Scientist: The binder covers a mostly helical surface of chorismate mutase, where hydrophobic side chains lie among charged ones beside a short loop.

The target sequence is: MAAGDQAPENTGADSTPTEIDPEVREQLLGARRSIDNIDAALIHLLAERFKYTQQVGRLKATKGLPASDPNRERDQISRLRSLAEESHLDPGFAEKWFNFVVAEVIHHHEQFASGSEPEPESRSHDLS

The starting minibinder, 78 residues long, is: SQEEAKQRILKAQRRAKAIMLAYLKLYGSPKLEYVRKKWNAIIKLVEDVPADELHLYYDIVTMMVLEAKQDLLEVINQ

Co-folded model of the target and the binder:
């Protein structure tokens, strides 16, 4: 059994940036920077999405409407699965993403309904 | 007044779109051809949607960005 007994140090086999072709090293560093920029865009998108869902949650609290709406959530999942198919993204993944995000949205809406969640500061609404 | 409030909302929406585009364009075109095509499509979608409608597209833009990230991760982890 050769597994594990002579497992080479993976430094050379891992193609570390310092040991490889400069062109390949640039591709790896560029991919890492690209992922960092993608993550920044995703955080911005999520933050903006929460601004709109929090507006909805405050309206629900004013009107005495429940925090969750299973019929709307089903419609949102159906819409997101269709969008994922159009974008060549796995619809199952899109549904998992939606479920994670909407759980947080419902949590915020429940806080608005109970009156225990502090309002986001109105200064974040400035149009400077 | 209602008009002043409407104008403040429109200004905020334009700012949010500009910030989103700035992040997307700082990424630039990835060197991998197929990811670059997907990323350019994301930028074009965001550019073409009016600022006061962009929030209707947040979920699709997020899905497209997540797919592009997944593709890059698969390349890096090979």

How does it sit?

Colleague: These structures and binding outcomes are all predictions, with no measurements behind them. Binder helix 3 runs along the target from Ala31 to Tyr52 and also reaches the loop around His88. Helix 1 lies alongside, while helix 2 makes little contact.

Scientist: What verdict would you give R8A/R15T/E67M?

Colleague: Unfavourable; predicted binding goes down. In the starting binder, Arg8 and Arg15 have no consistent partners, while Glu67 rests against the target's Ser87, His88 and Leu89. The new design has no reliable placement, and the blame can't be divided among its mutations.

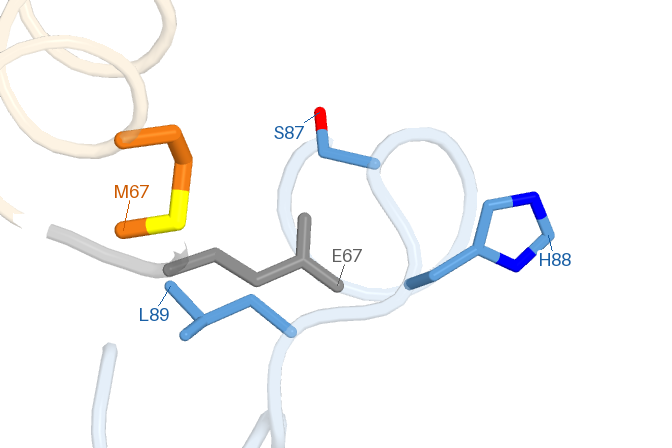
E67M overlaid on the earlier pose near Ser87, His88 and Leu89, with the old side chain gray, the new one orange and these target residues blue. The close-ups each come from a single predicted structure, whose polar contacts are dashed; the text counts only contacts that most of the models share.

Scientist: A16E/Y27R/E67I: keep or toss?

Colleague: Toss; modelled binding worsens. On helix 1, Ala16 originally meets the target's His44 and Glu48, and Tyr27 covers its Ser34, Asn37 and Ile38. A glutamate near Glu48 might be repelled, but with three mutations and no dependable pose, that is conjecture.

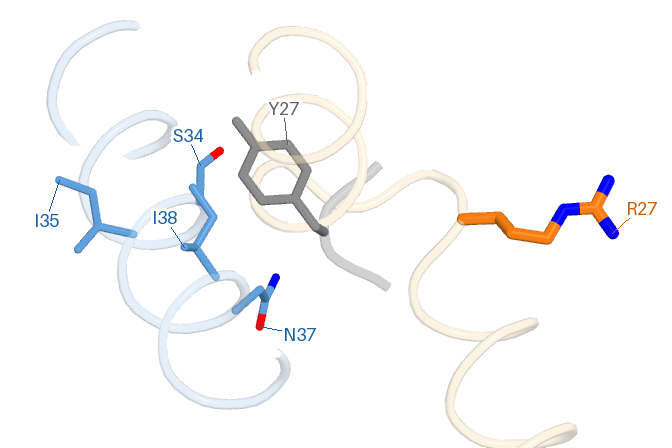
Y27R overlaid on the earlier pose, beside target Ser34, Ile35, Asn37 and Ile38.

Scientist: Suppose K11E were present. Would this be a poorer binder?

Colleague: No, it is predicted to be about as good. Neither side chain steadily engages the target from this helix 1 position, which probably explains why reversing the charge is tolerated. The binder keeps Lys11.

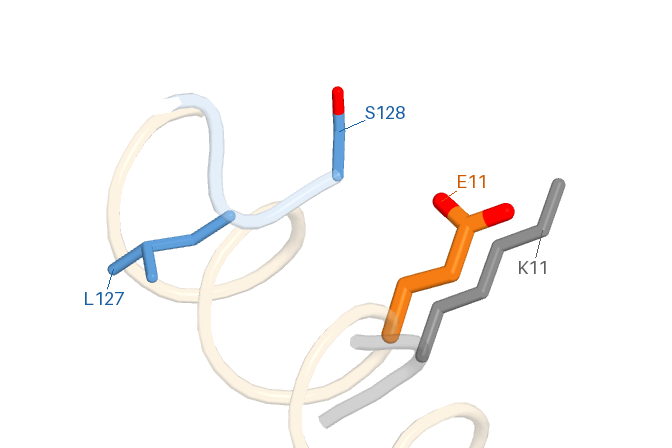
K11E, shown with target Leu127 and Ser128.

Scientist: Does Y27M/D59Y/E67N raise, lower or preserve binding?

Colleague: It lowers predicted binding. Besides binder Tyr27 and Glu67, it replaces Asp59 on helix 3, which forms a salt bridge with the target's Arg49 and touches its Leu80. Losing that charge could matter, though the new contacts are too uncertain to read.

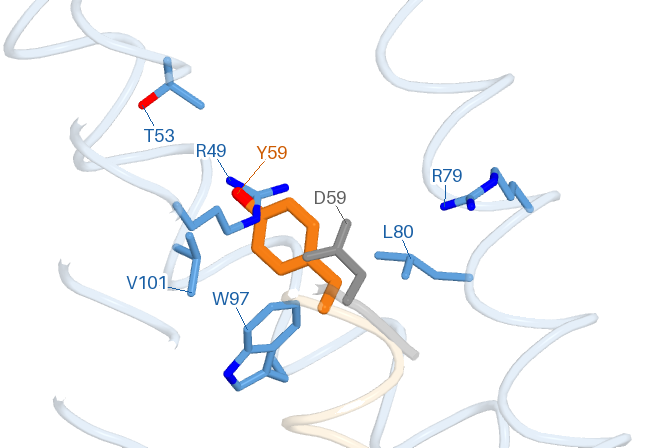
D59Y overlaid on the earlier pose, near target Arg49, Leu80 and Trp97.

Scientist: Can I order E67Y without worrying about losing binding?

Colleague: No, binding is expected to drop. A bulky ring may fit poorly where glutamate lies against target Ser87, His88 and Leu89, although there is no trustworthy pose to confirm it.

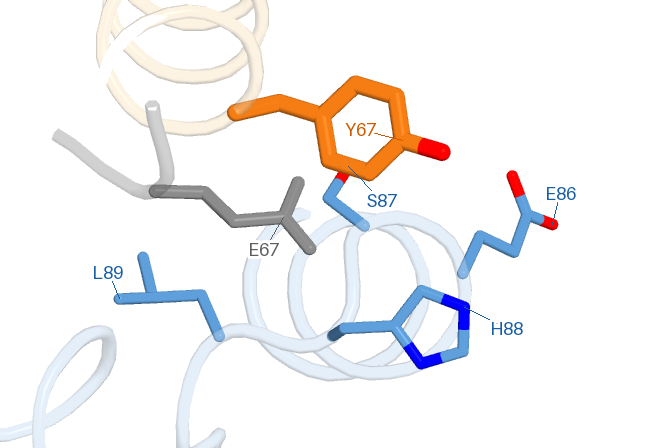
E67Y beside target Glu86, Ser87, His88 and Leu89.

Scientist: Does D59Y alone disrupt association?

Colleague: Yes, computed association weakens, and the binder's placement becomes uncertain. Tyrosine cannot supply aspartate's negative charge opposite target Arg49, a plausible cause. The start remains the best design so far.

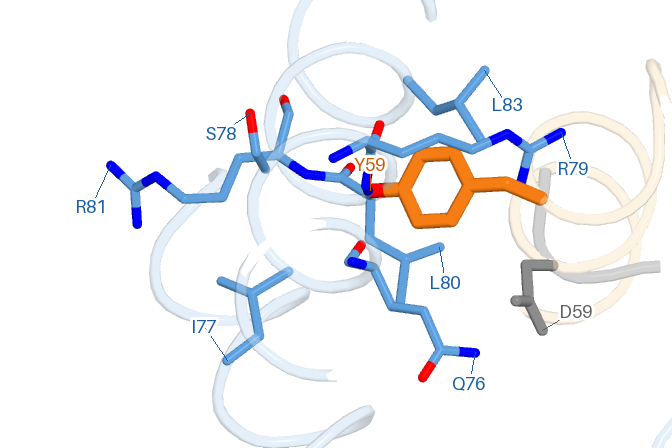
D59Y overlaid on the earlier pose, with target Gln76, Arg79, Leu80 and Leu83.

Scientist: What is your verdict on I19S?

Colleague: Very favourable; predicted binding rises sharply. Ile19 on helix 1 leans on target His44, whereas Ser19 sits against target Arg33 and Ser34 and hydrogen-bonds to Asn37. The pose shifts. Binder Gln13 loses its hydrogen bond to target Tyr52, and binder Ala16 and Met20 leave His44. In exchange, binder Ala5 meets target Glu48, and binder Arg8 forms a salt bridge with it, despite approaching the target's like-charged Lys51. A small polar side chain seems to let helix 1 settle further along the surface. I19S is carried forward.

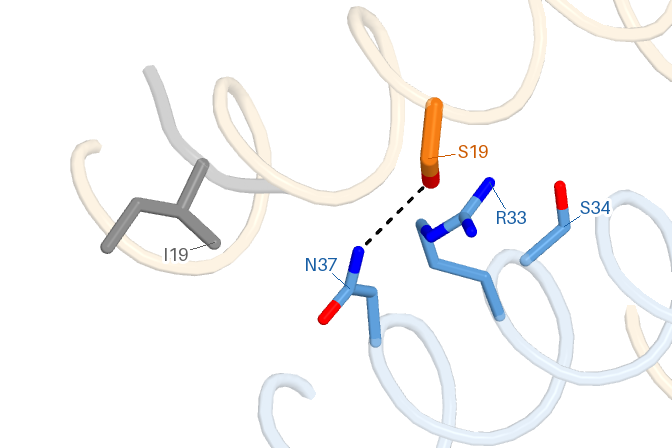
I19S with target Arg33, Ser34 and Asn37, the old binder overlaid on the new pose.

Scientist: V65E on that background: keep or toss?

Colleague: Toss; predicted binding is far worse. Val65 on helix 3 touches target Leu42. Glutamate does too, but presumably pays heavily for putting a charge against a hydrophobic surface. Binder His55 also loses its hydrogen bond to target Tyr52.

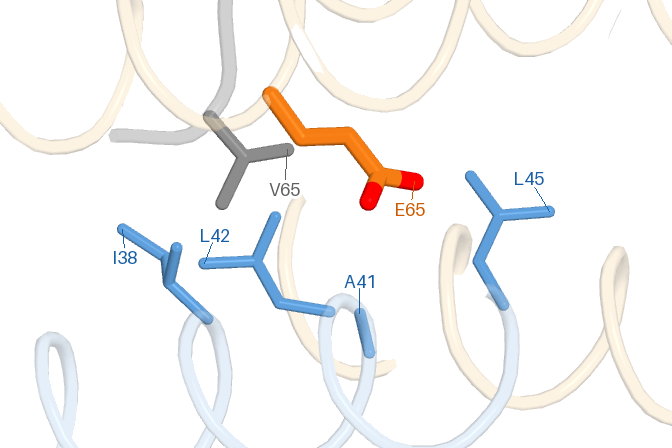
V65E among target Ile38, Ala41, Leu42 and Leu45.

Scientist: Would R15G/L66D/I76L make a poorer binder?

Colleague: Yes, a much poorer one in the prediction, with no settled pose. Beforehand, binder Arg15 touches target Asn37, binder Leu66 meets target Leu42 and Phe93, and binder Ile76 meets target Ala31 and Ile35. Aspartate in a greasy patch is suspect, as is helix-loosening glycine, but neither is tested alone.

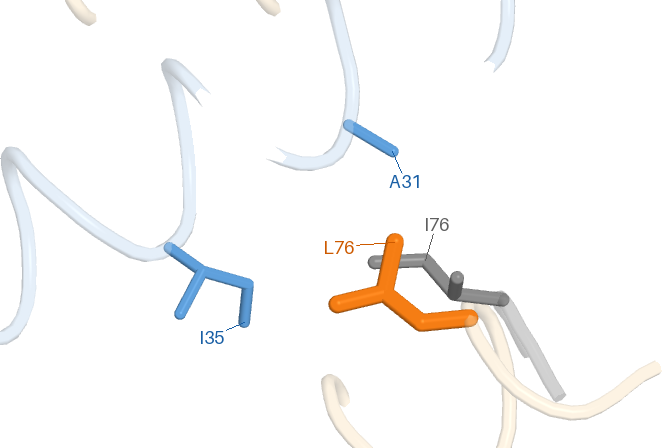
I76L overlaid on the earlier pose, beside target Ala31 and Ile35.

Scientist: Tell me whether R15N/K69Y/L73K raises, lowers or preserves binding.

Colleague: It greatly lowers modelled binding. Along with Arg15, the binder gives up Lys69, which lies across target Ile38 and pairs with Asp39, and Leu73, which covers target Ile35. Removing a salt bridge and placing a charge beside isoleucine could both hurt, but no clear pose emerges.

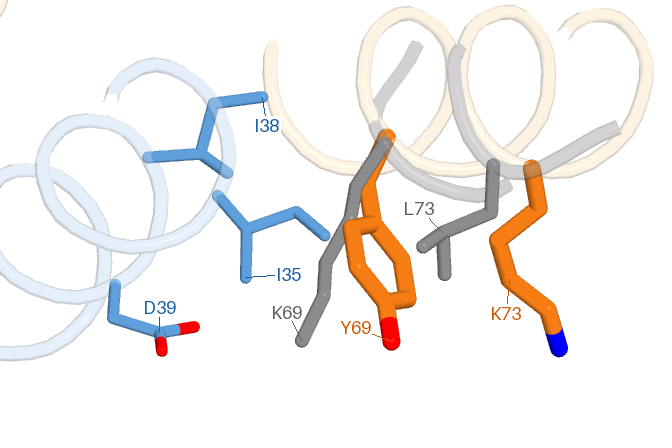
K69Y/L73K with target Ile35, Ile38 and Asp39.

Scientist: Could I order V61F and count on retaining binding?

Colleague: No, expect a steep drop. Both valine and phenylalanine reach target Leu45 from helix 3, so the contacts don't explain it. The ring may simply be too large for the space.

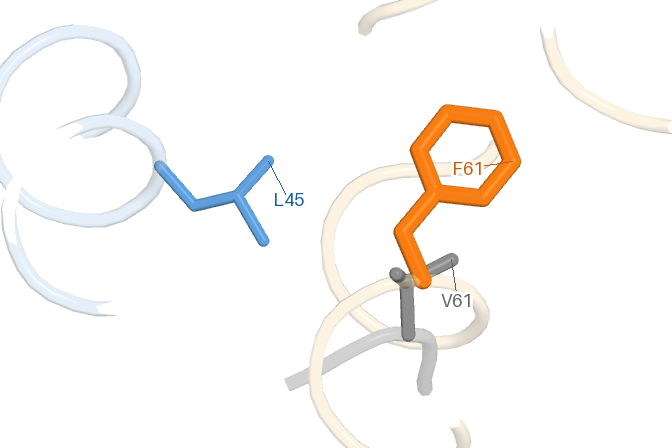
V61F beside target Leu45.

Scientist: Does Y58I disrupt association?

Colleague: Yes, severely, according to the prediction. Tyr58 on helix 3 lies against target Glu48 and Arg49. Isoleucine keeps both and adds target Leu45, but binder Ala5 and Arg8 lose Glu48, and binder Met63 loses target Leu80. The broad ring may support the arrangement of both binder helices.

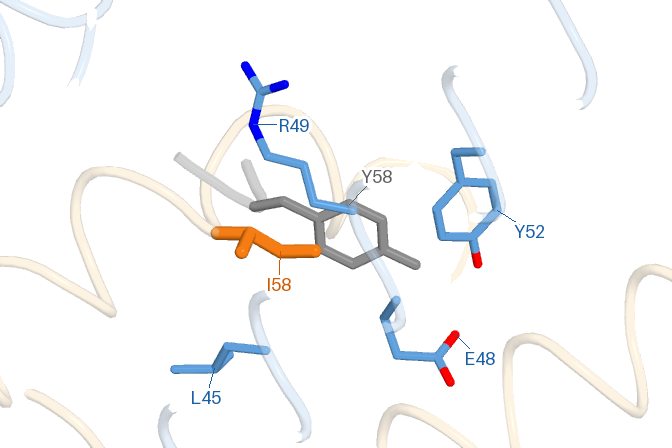
Y58I with target Leu45, Glu48, Arg49 and Tyr52.

Scientist: How would you judge I60T?

Colleague: Favourably; computed binding goes up. Ile60 on helix 3 touches target Leu83, while threonine has no steady partner in this design. Binder Met63 takes up Leu83 and leaves target Trp97, and binder Gln70 gains a hydrogen bond to the backbone of target His88. The bond from binder His55 to target Tyr52 is lost. Perhaps the smaller residue lets the helix settle toward the loop. I19S/I60T becomes the best design so far.

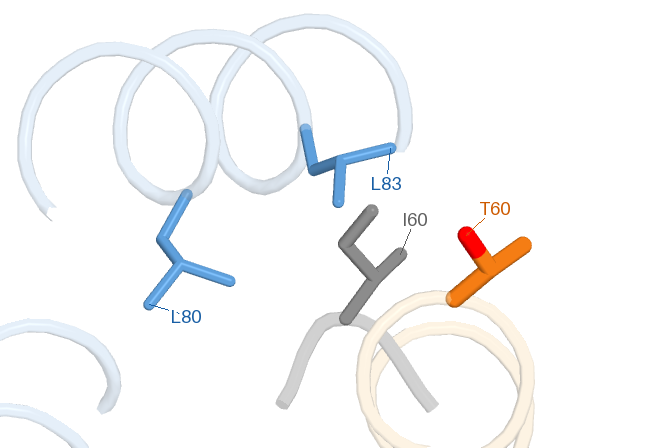
I60T near target Leu80 and Leu83.

Scientist: A16F: keep or toss?

Colleague: Toss; predicted binding worsens. In the shifted pose, binder Ala16 faces target Asn37 and Ile38. Phenylalanine also reaches target Ser34, and binder Val65 gains Ile38, but binder Leu72 comes off target Ile35. The extra bulk may disturb neighbouring packing.

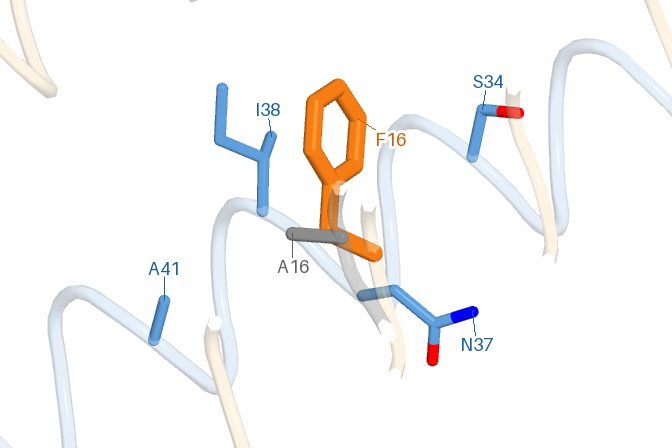
A16F with target Ser34, Asn37, Ile38 and Ala41.

Scientist: Suppose it were A16N instead. Would binding be poorer?

Colleague: Yes, far poorer as modelled. Asparagine keeps alanine's partners and hydrogen-bonds to the backbone of target Ile38, while binder His55 and Asp59 gain bonds to target Tyr52 and Gln76. However, binder Ile9 and Ala12 lose target Glu48 and His44, respectively. Helix 1 probably needs a small residue here to lie close, and added hydrogen bonds don't appear to compensate.

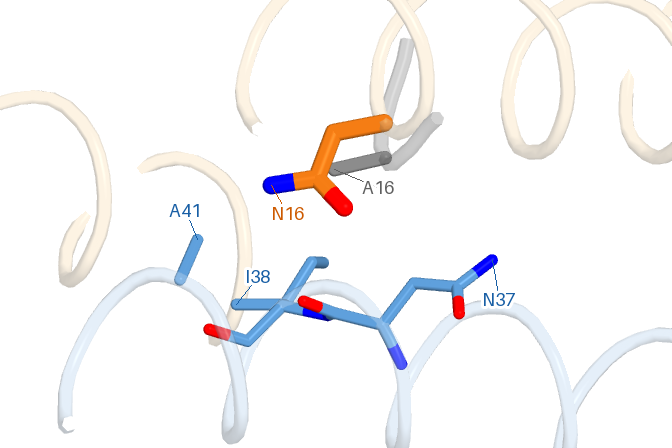
A16N beside target Asn37, Ile38 and Ala41.

Scientist: Does M20S raise, lower or preserve binding?

Colleague: It preserves predicted binding. Methionine and serine both only graze target Ser34 and Ile38, so this helix 1 position seems to contribute little. Met20 stays.

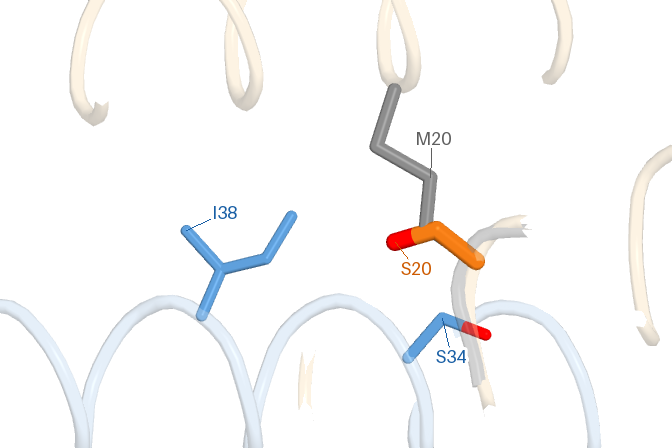
M20S near target Ser34 and Ile38.

Scientist: Is Q70L safe to order, as far as binding goes?

Colleague: No, binding is expected to fall a long way. Binder Gln70 hydrogen-bonds to the backbone of target His88 and Asp90 and touches Leu89 between them. Leucine retains only the Leu89 contact, although binder Thr60 picks up target Leu83. The loop's exposed backbone apparently needs a polar partner.

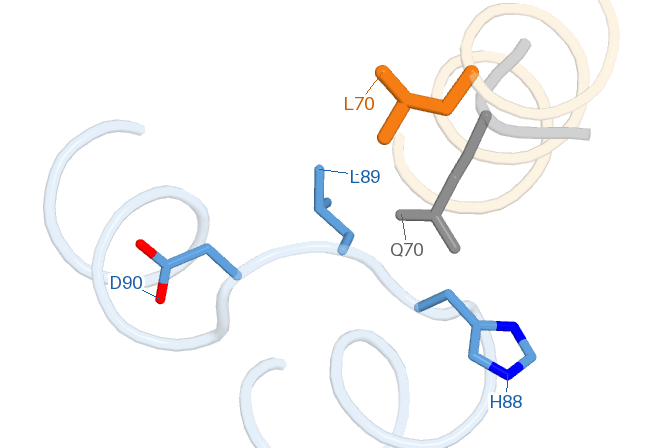
Q70L with target His88, Leu89 and Asp90.

Scientist: Does D59E disrupt association?

Colleague: Yes, modelled association weakens. Glutamate keeps the salt bridge to target Arg49 but loses target Leu80, and binder Gln70 loses its bond to target His88. Taken with the tyrosine result, this suggests that both charge and length matter.

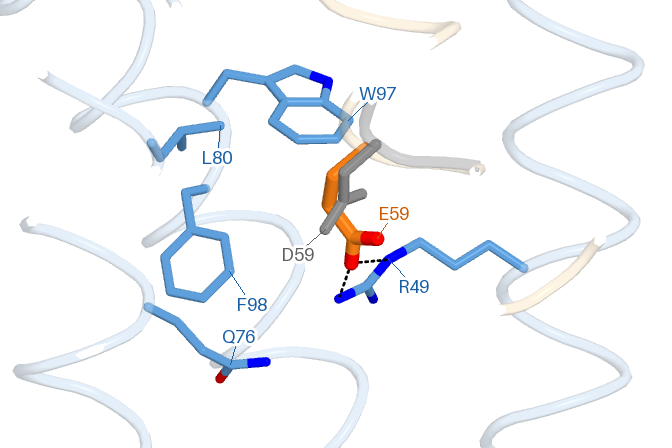
D59E among target Arg49, Gln76, Leu80, Trp97 and Phe98.

Scientist: What verdict does T62I/M64S/E67S get?

Colleague: Favourable; predicted binding goes up, and all three are kept. On helix 3, Ile62 retains threonine's contact with target Trp97 and adds target Leu45. Ser64 just brushes target Ser87, where Met64 has no regular partner. Ser67 stays against Ser87, as glutamate does, and adds a hydrogen bond to its backbone. Binder Met63 also regains Trp97. Fuller hydrophobic packing and a short hydrogen-bonding side chain could both help, but no single mutation can take the credit.

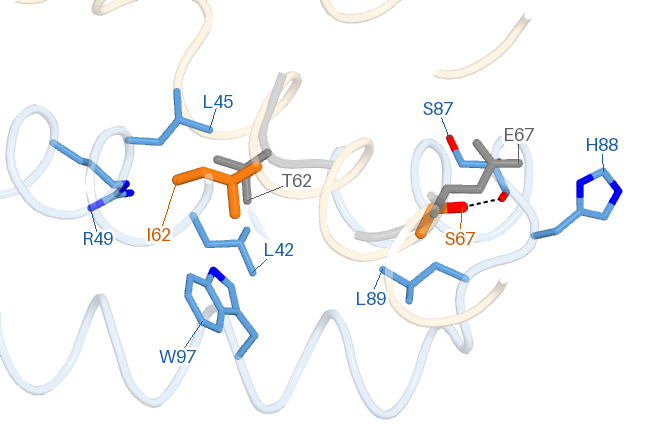
T62I/E67S with target Leu45, Ser87, His88 and Trp97.

Scientist: Which design is best overall?

Colleague: The one carrying I19S/I60T/T62I/M64S/E67S. It is predicted to bind far better than the start, with a confidently modelled interface.

Its sequence is: SQEEAKQRILKAQRRAKASMLAYLKLYGSPKLEYVRKKWNAIIKLVEDVPADELHLYYDTVIMSVLSAKQDLLEVINQ

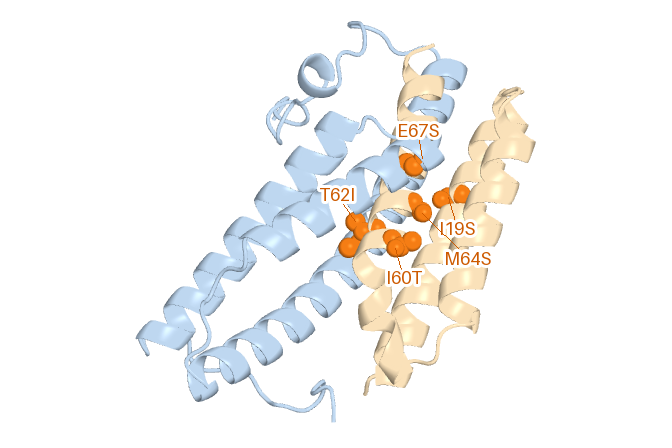
The whole final complex, with the target pale blue, the binder pale orange and side chains that differ from the start as orange spheres.

Scientist: So what does this target want from a binder?

Colleague: The predictions favour a hydrophobic face on helix 3. Binder Val61, Ile62, Met63, Val65 and Leu66 cover the target's Leu42, Leu45, Phe93 and Trp97, while binder Leu72, Leu73 and Ile76 gather around target Ile35. Around that face, they favour closely fitted partners: a short acid at binder position 59 for target Arg49, tyrosine at 58 against target Glu48 and Arg49, and glutamine at 70 for the loop backbone. Binder Lys69 pairs with target Asp39, and binder Ser67 bonds to target Ser87, though neither is assessed alone.

On helix 1, they favour small residues near target Asn37, with alanine at 16 and serine at 19, in a pose that brings binder Arg8 to target Glu48. Threonine is preferred to isoleucine at binder position 60, and positions 11 and 20 tolerate the mutations tried.

They argue against charge at binder position 65, extra bulk at 16 or 61, tyrosine at 67, a longer side chain at 59, and aliphatic replacements for Tyr58 or Gln70.